# Reading a minibinder interface on ribosome-binding factor A

The binder covers a surface of ribosome-binding factor A, from the Terrabacteria group, made of a small sheet, its neighboring loops and a long, highly charged helix. The binder itself is a pair of helices, 63 residues in all.

Target sequence: MANRPGRIKALIERNIMDIVRSEIKDPKIGMVSVNEVDVNSDSTLAKVYVTFFASPHPHHAFEALKKKEGEVRTSLAKKMDLYKVPKVVFVYDESFERADRVEKALKKEEEDLRKLSEEK

Starting binder: MSARERELRRRIRVHNRMLENSRRWLRENQSDSEEIRALRKQTKKEIRKIERILRALKKLLAR

The predicted pose of the binder on its target:
Amino acid sequence: MANRPGRIKALIERNIMDIVRSEIKDPKIGMVSVNEVDVNSDSTLAKVYVTFFASPHPHHAFEALKKKEGEVRTSLAKKMDLYKVPKVVFVYDESFERADRVEKALKKEEEDLRKLSEEK
Amino acid sequence: MSARERELRRRIRVHNRMLENSRRWLRENQSDSEEIRALRKQTKKEIRKIERILRALKKLLAR
């Protein structure tokens, strides 16, 4: 099926975000943040990058969320009435953990510069 | 645009999204139950961390 790729991808992204926010009600999953949705060129695969906030066990929440991939695909199909619905794959987004190291490194650099300035 | 700049801009976009989602959750979950109060407290703590990370990423992008 020939579709307008930019418009269809944006609709898929928006609906996946809505479905995850409003329809996934598993306490093991908790509070999920959908950070990015990457839909391939022919809309057969949607990679959904997620993290979890205020979660003591974010990787356990992620494993529970992965079990919901089929439910999300089913809800997406109902909402979009699409000829072809992408497979949904959740991906744990490590951006938050990586950025934590960057923030700590900059904070240390700023402290070191402050100490040098005080010695002069 | 360099690969470094592209990656930094992506990280800034992701953290802005996380900030928006966390702030929305706080608006939508204001009950006074002990469970929600604890989650709100932790979410506010994480918002402050996200804000620090965004400042750090923007400093790196400016260099």

Every structure and outcome here is a computed prediction, with no experimental check. Each mutant is built on and compared with the parent sequence, meaning the best design up to that point. Changes always refer to binder positions.

## The sheet and the helix beside it

Q: Binder Asn21 hydrogen-bonds to target Ser33, binder Glu28 grazes target Arg21, and binder Arg52 forms a salt bridge with target Glu103. Do N21Y, E28V and R52I together leave predicted affinity intact?

A: No, predicted affinity drops, and the mutant cannot be placed reliably on the target. Losing polar partners may be responsible, but the three changes cannot be separated.

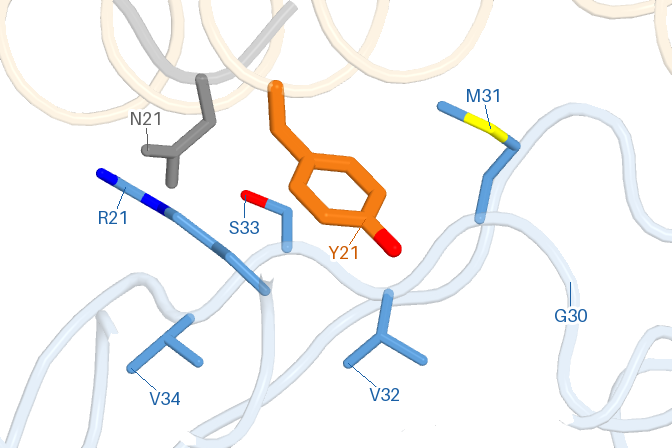
N21Y is shown near target Arg21, Met31 and Ser33, with the old side chain gray, the new one orange and target residues blue. Only one of the repeated predictions is pictured each time, with dashes for its possible hydrogen bonds; the discussion ignores those that don't recur across predictions.

Q: Binder Arg17 lies against target Met17 and Asn35, close to the hydrogen bond between binder Asn21 and target Ser33. What happens to binding with R17K and N21Y?

A: It is predicted to go down sharply, and no dependable complex emerges. Both mutants with N21Y lose ground, suggesting that tyrosine is too bulky here, though neither tests it alone.

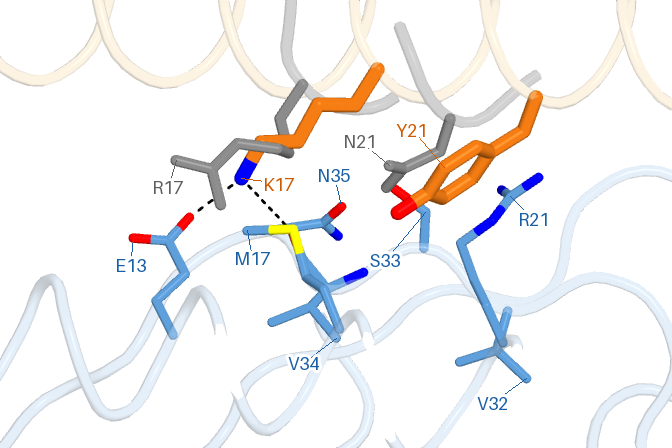
N21Y and R17K are shown with target Met17, Ser33 and Asn35.

Q: Binder Leu39 touches target Met31, binder Gln42 touches target Ala54, and binder Ile53 sits among target Phe96, Ala99 and Glu103. I need a binder at least as good as the parent sequence. Does the L39Y, Q42V, I53W mutant clear that bar?

A: No, it is predicted to fall short, and its placement is uncertain. Two large rings may crowd sites that held smaller aliphatic side chains.

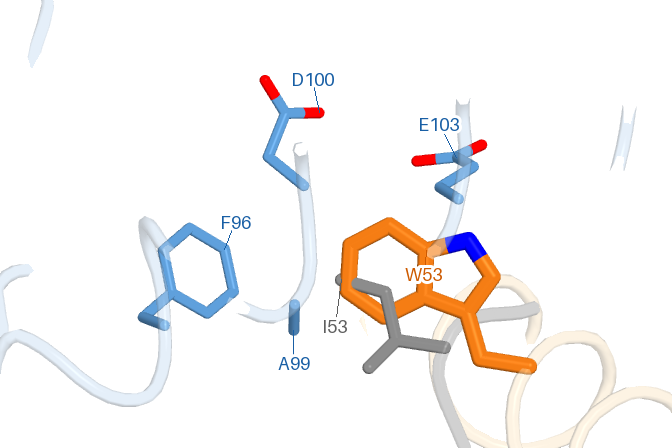
I53W is shown with target Phe96, Ala99 and Glu103.

Q: Binder Arg11 is near the like charge of target Arg98. Binder Met18 contacts target Asn35, Thr51 and Phe96, while binder Lys49 touches that same ring and pairs with target Asp100. What's the binding outcome of R11L, M18R and K49V?

A: A predicted reduction, with no trustworthy geometry to inspect. One possible cost is putting arginine's charge where methionine offered nonpolar packing.

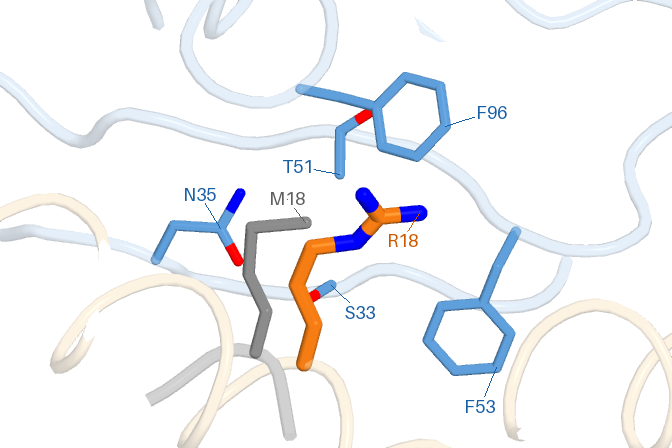
M18R is shown with target Asn35, Thr51 and Phe96.

## Target Phe96 and the surrounding polar sites

Q: Binder His15 only brushes target Ser95, Phe96 and Ala99, and binder Lys49 spans target Phe96 and Asp100. Will H15S and K49R let the binder engage the target more strongly?

A: Yes, more strongly in the prediction, and this becomes the parent sequence. Binder Ser15 settles against target Phe96, and binder Arg49 keeps lysine's contacts. Binder Arg10 gains a salt bridge to target Asp93, while packing elsewhere shows both gains and losses. The smaller serine may let the first helix seat differently.

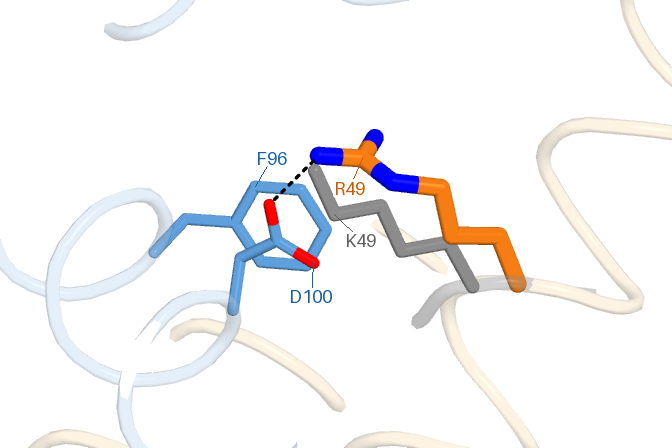
K49R is shown with target Phe96 and Asp100.

Q: Binder Ser15 and Arg49 both touch target Phe96, the arginine also pairing with target Asp100, while binder Glu34 has no lasting contact. Do S15F, E34G and R49V leave predicted affinity intact?

A: No, it drops steeply, and the modelled arrangement is unreliable. Phenylalanine could crowd the interface, glycine could loosen the second helix, and valine cannot form a salt bridge.

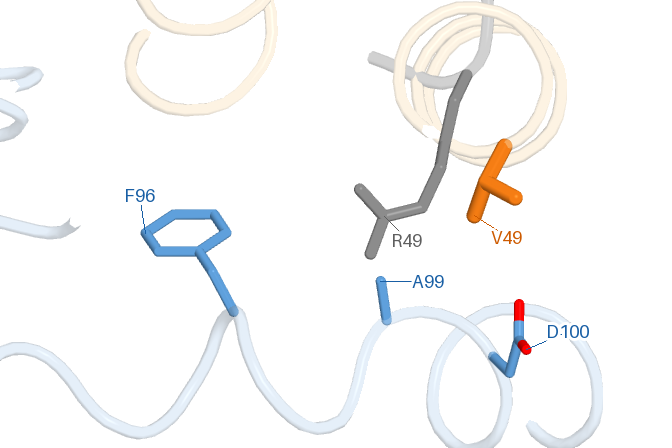
R49V is shown with target Phe96, Ala99 and Asp100.

Q: Binder Arg10 forms salt bridges with target Glu36 and Asp93 and hydrogen-bonds to target Ser95. Binder Arg52 now lies near target Lys107, another positive charge. What happens to binding with R10Q and R52L?

A: It is expected to fall a long way, and no clear docking is found. Neutral glutamine cannot replace the salt bridges, which makes R10Q the likelier cause.

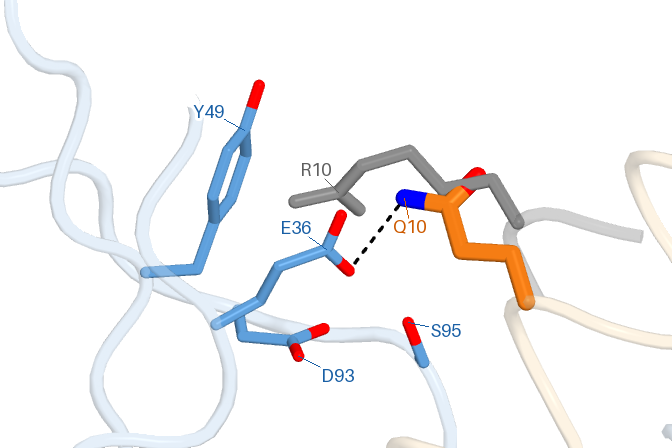
R10Q is shown with target Glu36, Asp93 and Ser95.

Q: Binder Asn21 hydrogen-bonds to target Ser33, binder Arg52 neighbors target Lys107, and binder Ala56 rests on target Glu103. Does the N21H, R52T, A56L mutant at least match the parent sequence?

A: No, it is predicted to fall far short, without a credible bound position. Larger side chains at binder positions 21 and 56 may fit poorly, but neither change is isolated.

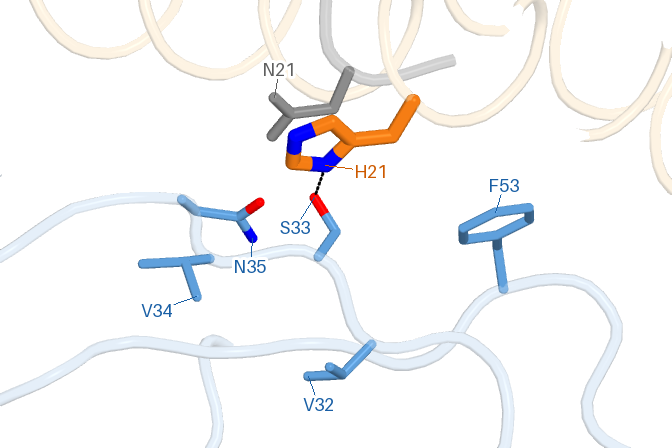
N21H is shown with target Ser33, Asn35 and Phe53.

Q: Binder Ser15 sits against target Phe96. What's the binding outcome of S15H alone?

A: A large predicted reduction, leaving the complex poorly defined. Serine therefore matters in this parent sequence, and K49R alone does not account for the earlier gain. Histidine may be hard to accommodate among these particular neighbors.

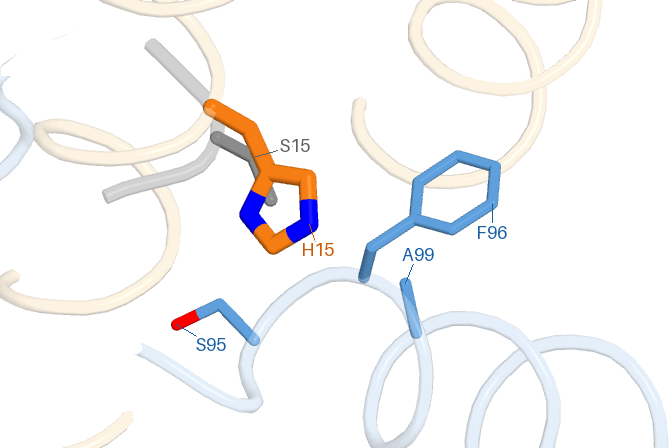
S15H is shown with target Ser95, Phe96 and Ala99.

## Along the target's helix

Q: Binder Arg11 touches target Ser95 and Ala99, with its charge close to target Arg98. Will R11L let the binder engage the target more strongly?

A: Yes, modelled binding is stronger, and R11L joins the parent sequence. Leucine keeps both contacts and also lies against target Arg98. Binder Leu57 shifts from target Ala99 to Val102, which binder Leu60 leaves. The gain plausibly comes from removing charge repulsion, perhaps helped by nonpolar packing.

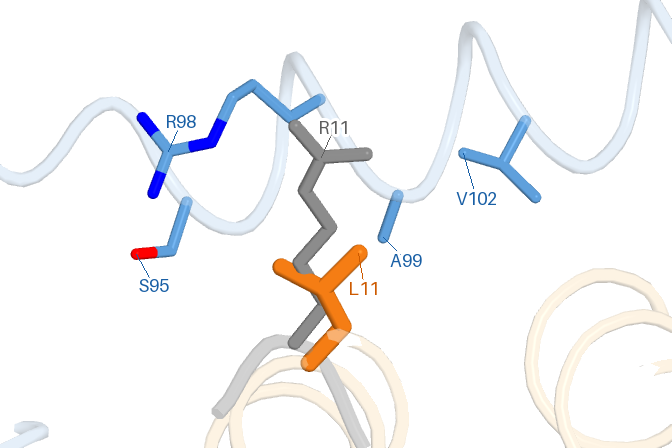
R11L is shown with target Ser95, Arg98 and Ala99.

Q: Binder Ser15 and Ile50 contact target Phe96, and binder Leu60 contacts target Leu106. Do S15H, I50K and L60A leave predicted affinity intact?

A: Predicted affinity actually increases, and all three changes are carried forward. Binder His15 and Ala60 only skim the target, and binder Lys50 has no stable contact. Binder Leu8 now reaches target Val102, binder Glu46 hydrogen-bonds to the backbone of target Ala54, and binder Met18 trades target Phe96 for Asn35.

These contacts do not clearly explain the gain. Since S15H alone is so costly, its effect appears to depend on the accompanying changes.

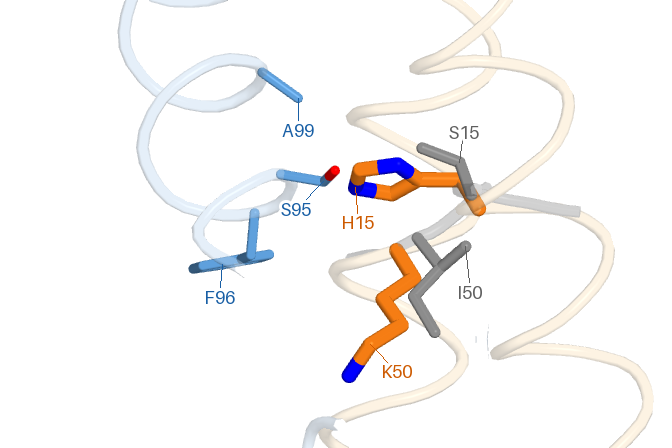
S15H and I50K are shown with target Ser95, Phe96 and Ala99.

Q: Binder Leu39 leans on target Met31, and binder Ala56 on target Glu103. What happens to binding with L39Q and A56L?

A: Predicted binding goes down sharply. Binder Gln39 leaves the methionine and just grazes target Ala54, while binder Leu56 meets target Leu106. Binder Met18, Arg24 and Arg49 all lose packing. The loss of a hydrophobic contact, added bulk that shifts the binder, or both could be responsible.

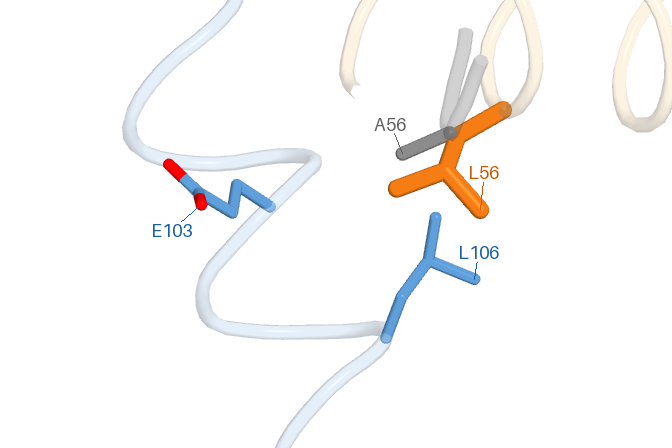
A56L is shown with target Glu103 and Leu106.

## The target's Phe53 loop and acidic patches

Q: Binder Ser22 makes only slight contact with target Phe53. I need a binder no worse than the parent sequence. Does S22Y clear that bar?

A: No, it is computed to fall far short. Tyrosine does reach target Phe53, and binder Glu28 gains a salt bridge to target Arg21. However, binder Glu46 loses its hold on target Phe53 and Ala54, and binder Asn21 loses packing against target Ser33. The ring seems to displace more useful contacts than it adds.

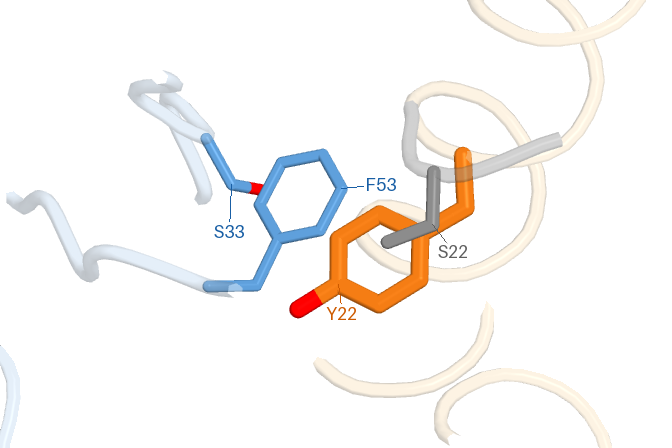
S22Y is shown with target Ser33 and Phe53.

Q: The binder's terminal Arg63 forms a salt bridge with target Glu109. What's the binding outcome of R63K?

A: No meaningful shift is predicted, and the parent sequence keeps arginine. Lysine preserves the salt bridge, suggesting that either positive side chain serves here.

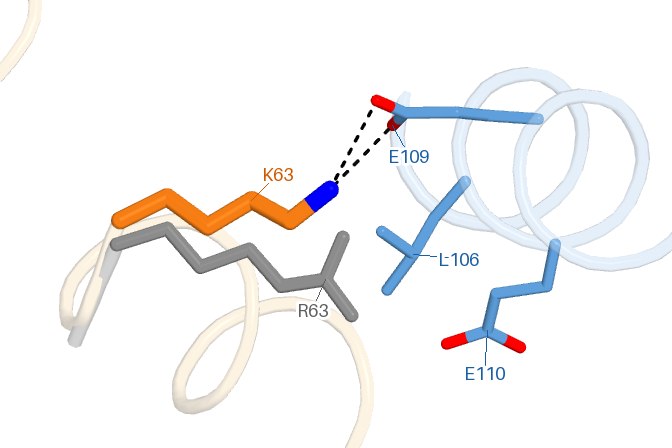
R63K is shown with target Leu106, Glu109 and Glu110.

Q: Binder Arg10 links target Glu36, Asp93 and Ser95. Binder Glu46 lies on target Phe53 and hydrogen-bonds to the backbone of target Ala54. Will R10H and E46I let the binder engage more strongly?

A: No, much less strongly in the prediction. Binder His10 hardly reaches target Glu36. Binder Ile46 touches both loop residues, but its side chain cannot hydrogen-bond. Losing polar interactions at either site, or both, probably explains the drop.

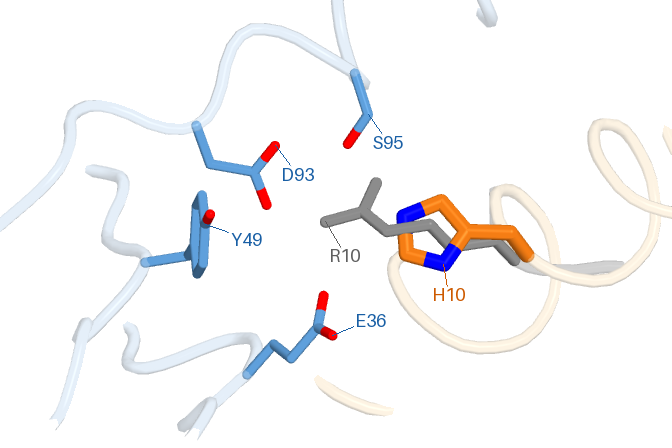
R10H is shown with target Glu36, Asp93 and Ser95.

## The middle of the interface

Q: Binder Val14 contacts target Asn35 and Ser95, binder Met18 contacts target Asn35 and Thr51, and binder Glu46 holds target Phe53 and Ala54. Do V14A, M18Q and E46M leave predicted affinity intact?

A: No, predicted affinity drops heavily, and no convincing complex remains. Thinner hydrophobic packing and the loss of glutamate's hydrogen bond may each contribute.

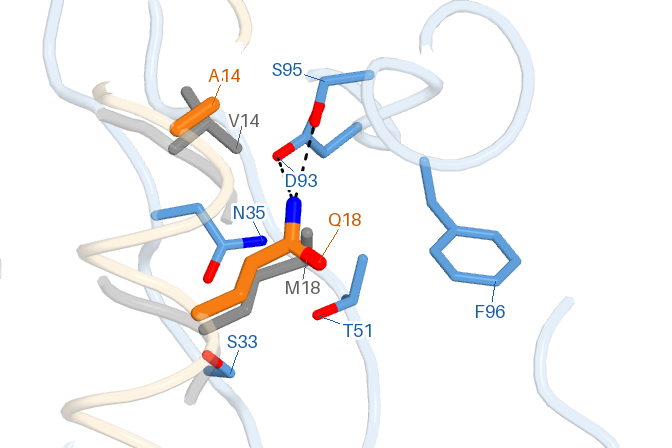
M18Q and V14A are shown with target Asn35, Thr51 and Ser95.

Q: Binder Leu11 rests on target Ser95, Arg98 and Ala99, while binder Arg49 touches target Phe96 and pairs with target Asp100. What happens to binding with L11S and R49M?

A: It is predicted to stay put, and the parent sequence is retained. Binder Ser11 makes only faint contact and binder Met49 nothing steady, although binder His15 now meets target Phe96. Unless the changes offset each other, this suggests that the salt bridge is dispensable and that R11L helps mainly by removing a charge.

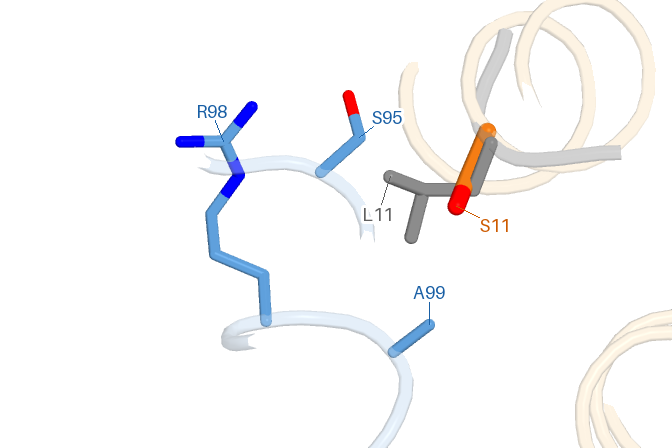
L11S is shown with target Ser95, Arg98 and Ala99.

Q: Binder Glu7 pairs with target Arg98, binder Ser22 brushes target Phe53, and binder Ile53 sits on target Phe96 and Ala99. Is the E7K, S22T, I53V mutant at least as good as the parent sequence?

A: No, it is predicted to fall short. Binder Lys7 has no steady partner, binder Thr22 meets target Phe53, and binder Val53 contacts target Ala99 and Glu103. Target Phe96 exchanges binder positions 49 and 53 for 15 and 18. The lost salt bridge is a plausible cost, but the repacking could matter too.

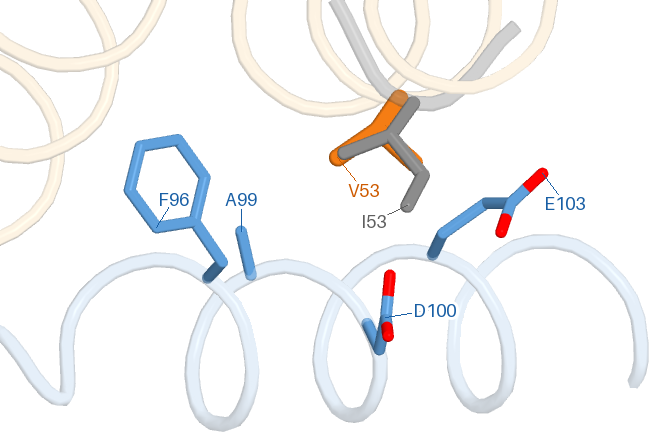
I53V is shown with target Phe96, Ala99 and Glu103.

## The whole interface

The best design carries R11L, K49R, I50K and L60A, with binder position 15 back at histidine. It is predicted to bind far better than the start, through a confidently modelled interface.

Final binder: MSARERELRRLIRVHNRMLENSRRWLRENQSDSEEIRALRKQTKKEIRRKERILRALKKALAR

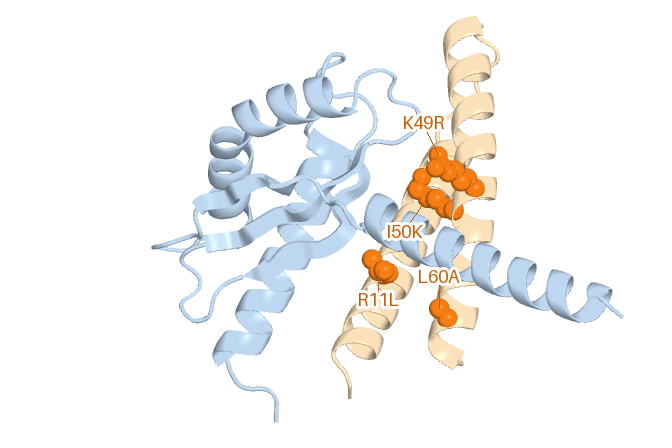
The final complex is shown with the target pale blue, the binder pale orange and side chains that differ from the start as orange spheres.

On the binder's first helix, the predictions favor an uncharged residue such as leucine at position 11, beside target Arg98. Evidence from combined changes also supports arginine at 10 for target Glu36 and Asp93, an acid at 7, nonpolar side chains at 14 and 18, and a compact hydrogen-bonding residue at 21 for target Ser33.

On the second helix, again judging from combined changes, they favor leucine at 39 against target Met31, glutamate at 46 for the backbone of target Ala54, isoleucine at 53 against target Phe96, and alanine at 56. Binder position 49 appears more tolerant, position 63 accepts lysine or arginine, and the choice at 15 depends on the rest of the sequence.

The predictions disfavor a positive charge at binder position 11, a large ring at 22 and, less certainly, added bulk at 21, 53 or 56. They favor side chains that fit this surface while leaving its polar contacts at the sheet and loops in place.